User: A tryptophan stands out among the strands of this site on the PqqD family peptide modification chaperone from Actinomycetes.

The target sequence is: MRLRDGVHAILTDTAGALLDERSGRWTHLSGTAAVALRLLLSTEERRQAIEEFAGRFAVPREQAEQDLLAVERGLTDRGLLAAPRRRGRRWWR

The starting minibinder is: SKFEKFLKILEKKAKGIKEEELDLFHDIFYEAAAEEAKDEDELEEMYESIDEAFEKMYEEADEQ

Computed backbone of the complex, before any changes:
Amino acid sequence: MRLRDGVHAILTDTAGALLDERSGRWTHLSGTAAVALRLLLSTEERRQAIEEFAGRFAVPREQAEQDLLAVERGLTDRGLLAAPRRRGRRWWR
Amino acid sequence: SKFEKFLKILEKKAKGIKEEELDLFHDIFYEAAAEEAKDEDELEEMYESIDEAFEKMYEEADEQ
Repeated sequence: MRLRDGVHAILTDTAGALLDERSGRWTHLSGTAAVALRLLLSTEERRQAIEEFAGRFAVPREQAEQDLLAVERGLTDRGLLAAPRRRGRRWWR
Repeated sequence: SKFEKFLKILEKKAKGIKEEELDLFHDIFYEAAAEEAKDEDELEEMYESIDEAFEKMYEEADEQ
């Protein structure tokens, strides 16, 4: 998972902020959401991110998975994530 | 650094930010500086840079 070019993040242990240069909009993240995002960006495997989040906040693994999915969905809905698309596929038009 | 780049972009967009939202950014920047700074001297320099930038942003918010 990666942030889209032009999206800037500042993440702490207790809060976070995302700024989208394209729209000029910003998004505040709670400490839980900020930790979730940091794990999603730094960890290559989603399962590992889920386990680390669950351990840190002492919540069941299913709850941790739901929390991480909610953060990822929120960023997707706001257009803040880079698309996982293959380069060159657009030329088929 | 990414810290300074984020701060500069935030200054550029300040006109669209309410005073209460500036408080949230201010606190986040202080926390980020505390996590990033290598020693007390660097932390003090980062705080001064943060305060300088936010002073300008608060002044612009008041002009609305």

How are changes to the binder judged?

Advisor: Each design is compared with the best design so far, initially the starting one. All structures and outcomes are computed, with nothing measured in a lab.

User: What happens with E21M/L24Y/I28W? In the binder's second helix, Glu21 lies against that tryptophan, target Trp26. Leu24 has no steady partner, and Ile28 meets target Ile10, Ala15 and Gly16.

Advisor: It ranks far lower, with no reliable placement on the target. Tryptophan may be too bulky where the helix approaches target Ala15 and Gly16, but any of the changes could be responsible.

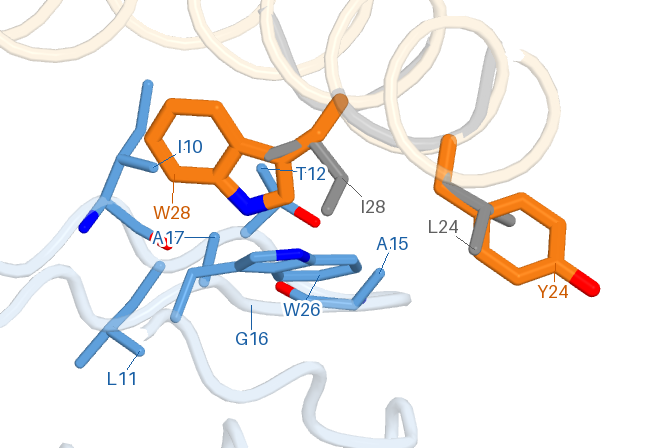
I28W and L24Y laid onto the earlier pose near target Ile10, Ala15, Gly16 and Trp26, with old side chains gray, new ones orange and target residues blue. The close-ups each come from a single predicted structure, whose polar contacts are dashed; only those that persist from model to model count as bonds in the text.

User: And K5Y/F25M/I28Y? Binder Lys5, in the first helix, touches target His8. Phe25 rests on target Ala17 and Trp26, and Ile28 on the Ile10, Ala15 and Gly16 patch.

Advisor: This is predicted to bind far worse, and its position is uncertain. Crowding at 28 or losing the ring at 25 could explain it, though neither is isolated.

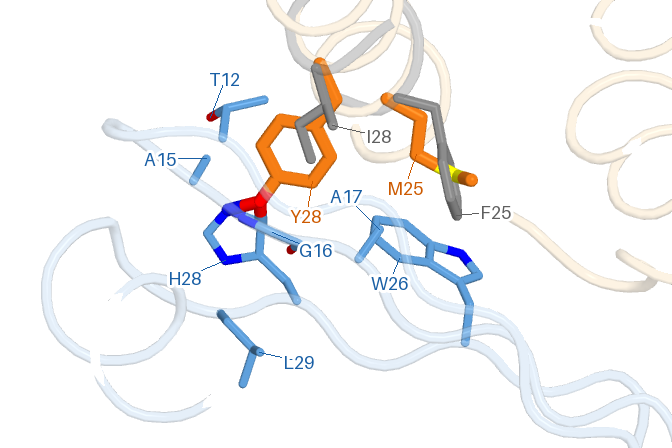
I28Y and F25M near target Ala15, Gly16, Ala17 and Trp26.

User: What about K15R, where the binder's loop lysine has no lasting target contact?

Advisor: It ranks about the same. Arginine keeps the positive charge and also finds no partner. A new hydrogen bond from binder Lys13 to the backbone of target Glu21 brings no evident gain.

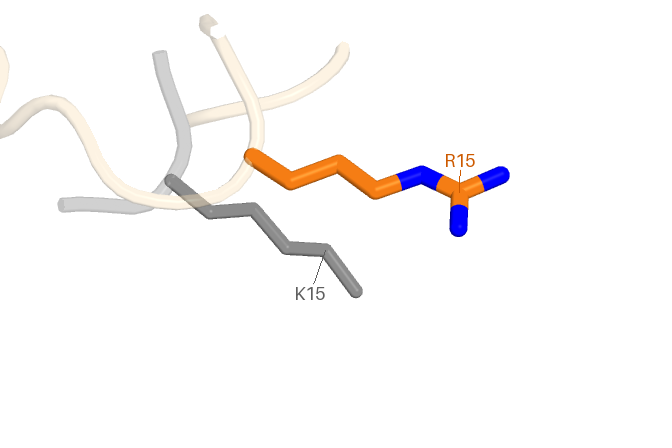
K15R, with no target residue close enough to draw.

User: How does F6W fare? Phe6, in the binder's first helix, covers target His8, Ala9, Ile10, Ala17 and Leu19.

Advisor: Predicted binding is essentially unchanged. Tryptophan keeps target His8, Ala9 and Ile10 and hydrogen-bonds to the Ala9 backbone, but leaves Ala17 and Leu19. The gains and losses may cancel.

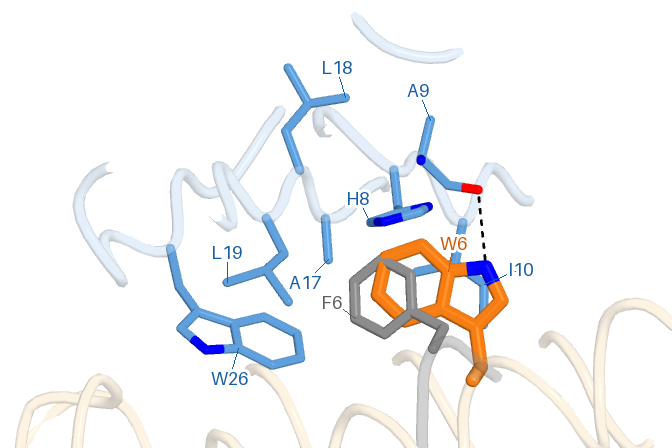
F6W beside target His8, Ala9, Ile10, Ala17 and Leu19.

User: Consider K5T/K13R/F25R. Binder Lys5 touches target His8, Lys13 touches target Gly24, and Phe25 sits on target Ala17 and Trp26.

Advisor: This is expected to be a far weaker binder, with no dependable pose. Putting a charge against that nonpolar patch is a plausible cause, although the other changes may contribute.

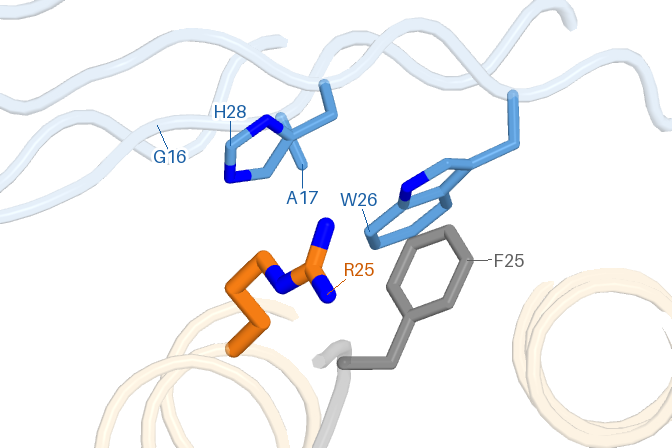
F25R near target Ala17, Trp26 and His28.

User: What of F6I/E19K/H26F? Binder Phe6 spans target His8 through Ile10, plus Ala17 and Leu19, while binder Glu19 and His26 have no regular partners.

Advisor: The rank holds about level. Isoleucine reaches only target His8 and Ile10, and the other new residues stay off the target. This design appears to tolerate a smaller footprint at 6.

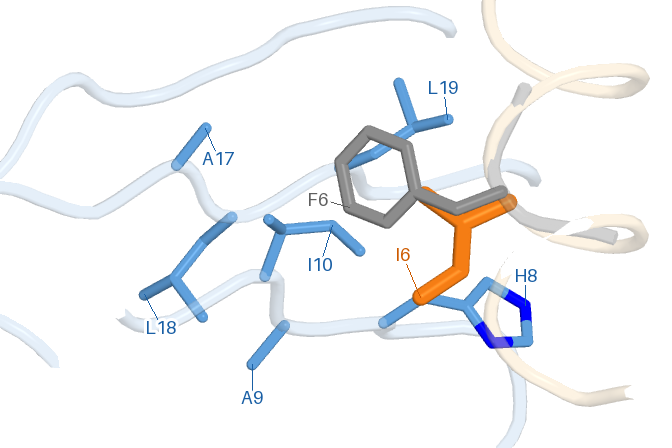
F6I beside target His8, Ile10 and Leu19.

User: Does A32S matter? That alanine in the binder's second helix touches target Ile10.

Advisor: It is expected to make little difference. Serine keeps the contact, probably because it is nearly as small.

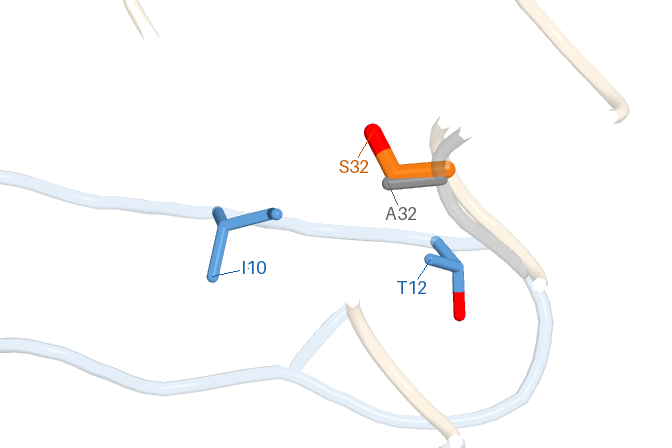
A32S beside target Ile10 and Thr12.

User: And K13A, shortening the binder lysine that meets target Gly24?

Advisor: Again the rank is about the same. The alanine touches target Trp26, and binder Lys12 forms a salt bridge with target Glu21, while the first helix loses some contact with target His8, Ala9 and Ile10. The interface seems to shift without a net gain.

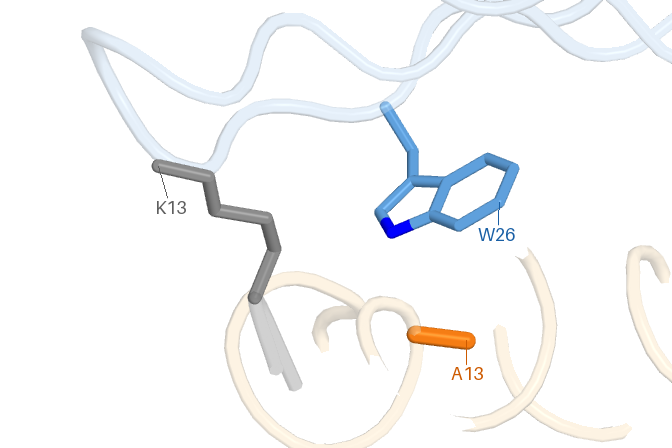
K13A near target Trp26, with the old binder laid onto the new pose.

User: Binder Glu31 hydrogen-bonds to Thr12 and Thr14 in a target loop. What does E31Q do?

Advisor: Predicted binding stays much as it is. Glutamine makes the same hydrogen bonds, suggesting that these threonines need a polar partner but not a charged one.

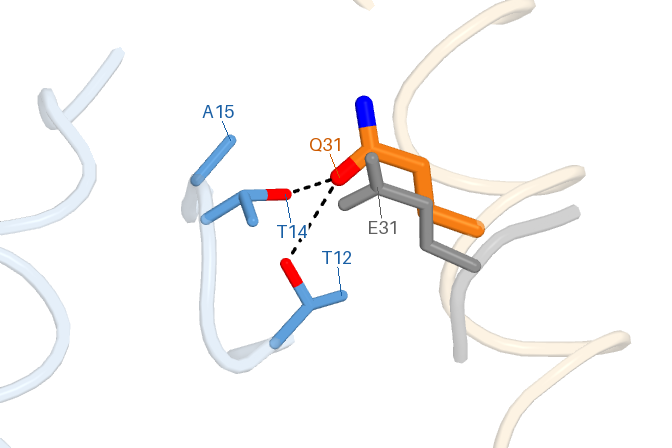
E31Q beside target Thr12 and Thr14.

User: What about F25Q, replacing the binder ring on target Ala17 and Trp26?

Advisor: That is expected to hurt greatly, and the binder has no trustworthy placement. This single change isolates position 25: a flexible, polar side chain probably cannot replace the ring's broad nonpolar surface. The starting design remains the best design so far.

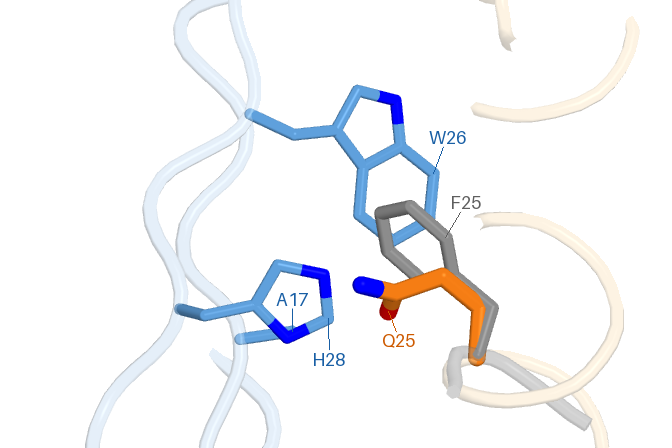
F25Q near target Ala17, Trp26 and His28.

User: How about L10V/L24I/I50T? Binder Leu10 only grazes target Leu19. Neither Leu24 nor Ile50, in the third helix, has a steady target contact.

Advisor: This is predicted to bind better and becomes the best design so far. Binder Val10 nestles against target Leu19 and Trp26, Ile24 reaches target His28, and Thr50 stays clear. Binder Ala14 also gains target Trp26. The branched side chains may fit the strands more snugly, but no single change can take the credit.

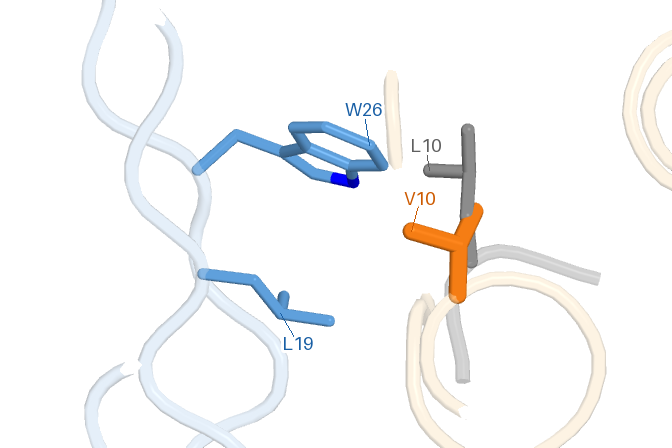
L10V beside target Leu19 and Trp26.

User: On that design, what does F25Y do? Binder Phe25 now touches target Ala17, Trp26, Thr27 and His28.

Advisor: It is expected to help, so it is carried forward. Tyrosine keeps those contacts and adds a hydrogen bond to the backbone of target His28. Unlike glutamine, it offers a polar group while preserving the ring, which likely explains the difference.

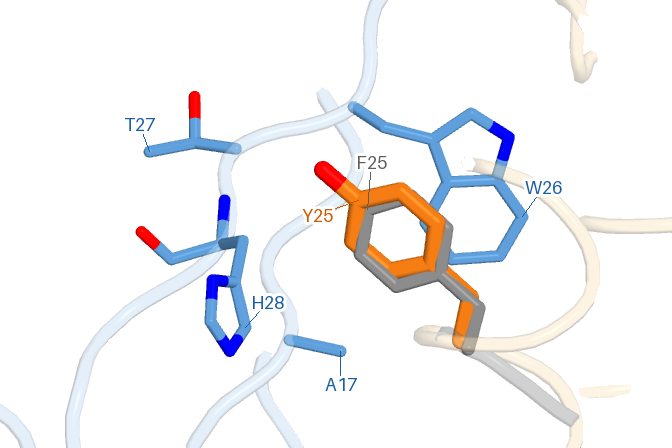
F25Y against target Ala17, Trp26, Thr27 and His28.

User: And D27E? This aspartate in the binder's second helix has no stable target partner.

Advisor: The design ranks lower. Glutamate has no partner either. Elsewhere, binder Lys15 loses target Gly24 and Ile9 gains target Leu19 and Glu21, but the contacts offer no clear explanation.

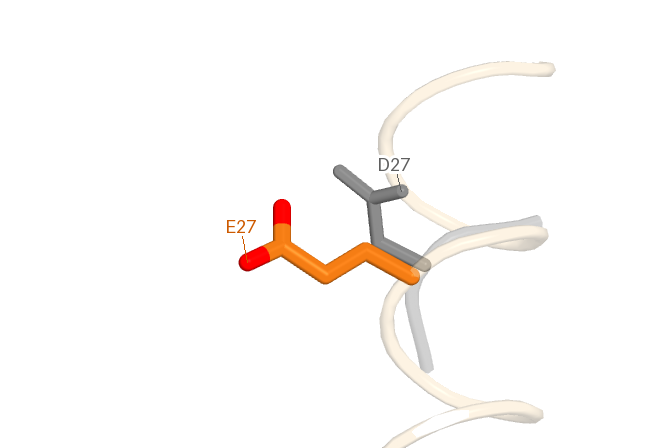
D27E, with no target residue close enough to draw.

User: Binder Lys13 now lies against target Glu21. What happens with K13R?

Advisor: It is predicted to bind more weakly, so lysine stays. Arginine keeps both the charge and the contact, leaving the drop unexplained.

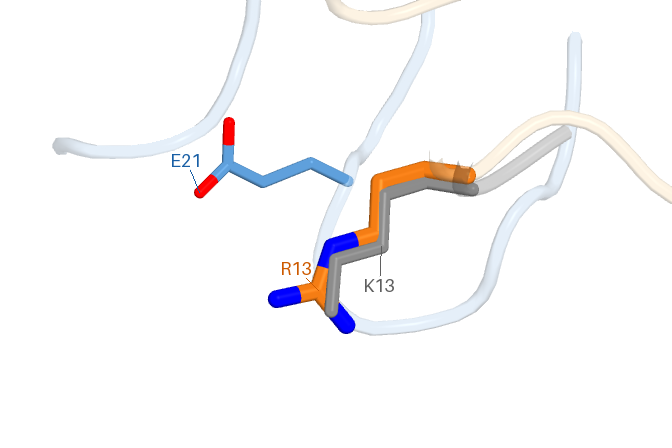
K13R beside target Glu21.

User: What about F6I alone? Here binder Phe6 touches target His8, Ala9, Ile10, Leu19 and Trp26.

Advisor: This is expected to hurt and is not kept. Isoleucine retains only target His8 and Ile10, and binder Ala14, Lys15 and Ala32 also lose contacts. Lost packing may matter here, but the earlier design containing F6I holds level, so the cost seems to depend on the surrounding sequence.

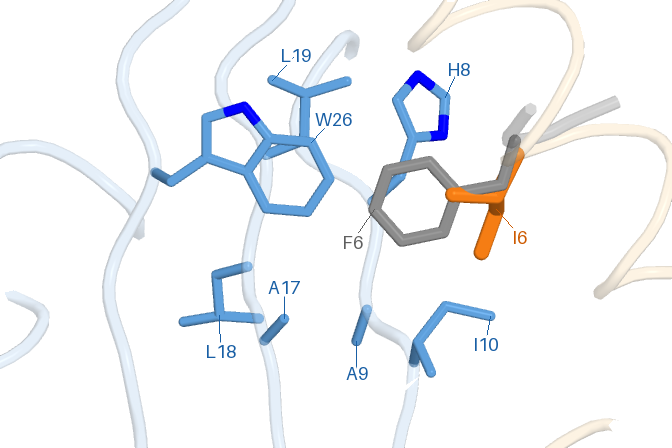
F6I near target His8, Ile10, Leu19 and Trp26.

User: How does I17A fare? Ile17, in the binder's loop, leans on target Trp26.

Advisor: It ranks higher and becomes the best design so far. The alanine has no steady target contact, so extra packing there is not the reason. A smaller residue might let the loop settle more easily, though the contacts do not show that.

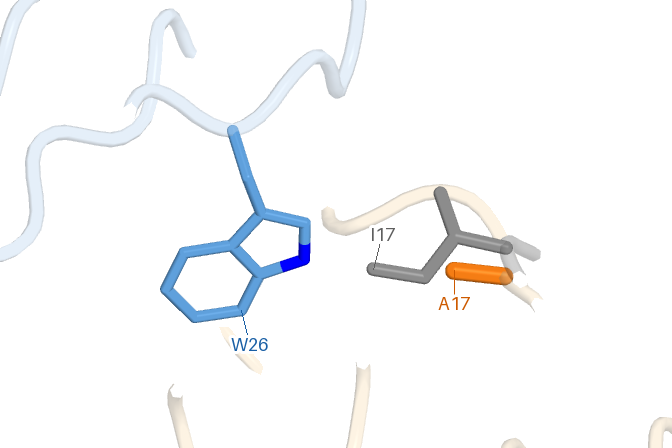
I17A near target Trp26.

User: And F6I/K13R/M57L on top of that? Binder Phe6 meets target His8, Ala9, Ile10 and Leu19. Lys13 touches target Glu21, and Met57, in the third helix, just brushes target Trp26.

Advisor: The combination is predicted to bind more tightly and is kept. Binder Ile6 touches target His8 and Ile10, Arg13 stays on target Glu21, and Leu57 still only skims target Trp26. These contacts do not explain the gain. F6I and K13R each rank lower alone, but those comparisons lack I17A, so M57L cannot simply be credited.

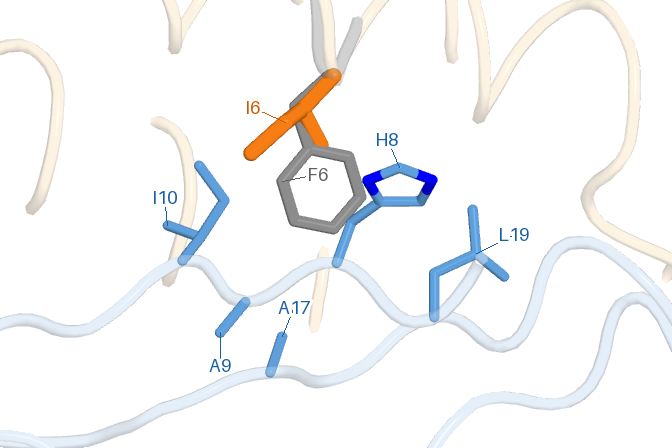
F6I beside target His8, Ile10 and Leu19.

User: Which design is best overall?

Advisor: That one, carrying F6I/L10V/K13R/I17A/L24I/F25Y/I50T/M57L. It ranks far higher than the start, and its interface is predicted with confidence.

Its sequence is: SKFEKILKIVEKRAKGAKEEELDIYHDIFYEAAAEEAKDEDELEEMYESTDEAFEKLYEEADEQ

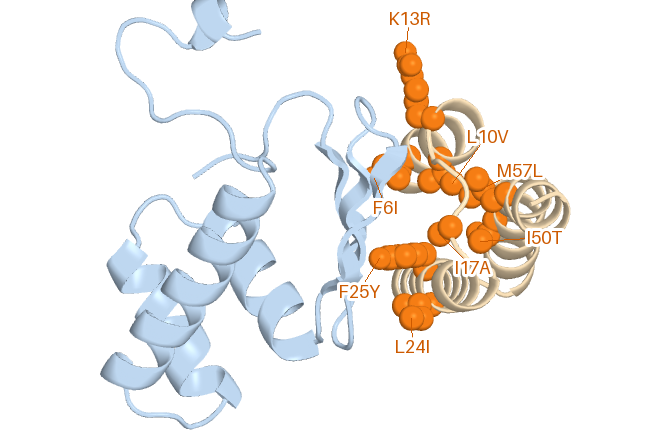
The final complex, with the target pale blue, the binder pale orange and side chains that differ from the start as orange spheres.

User: So what does this target want from a binder?

Advisor: The predictions favor nonpolar cover over its strands, centered on target Trp26. The clearest preference is an aromatic ring at binder position 25, ideally tyrosine, which also hydrogen-bonds to the backbone of target His28. Binder Val10, Ala14, Phe29 and Phe54 complete the cover on Trp26, and Ile24 meets target His28.

Binder position 6 supplies a hydrophobic side chain for target His8 and Ile10, with the best size depending on context. Ile28 fits against target Ala15, Gly16 and Ala17. At the edges, binder position 31 takes glutamate or glutamine for target Thr12 and Thr14, and position 32 takes alanine or serine. In the binder's loop, the backbone of Lys15 hydrogen-bonds to that of target Gly24, and alanine is favored over isoleucine at 17.

The predictions argue against losing the ring at binder position 25 and, less firmly, against large aromatics at 28, which appear only alongside other changes. Even conservative changes such as D27E and K13R can lower the rank, so each needs judging in the design that will carry it.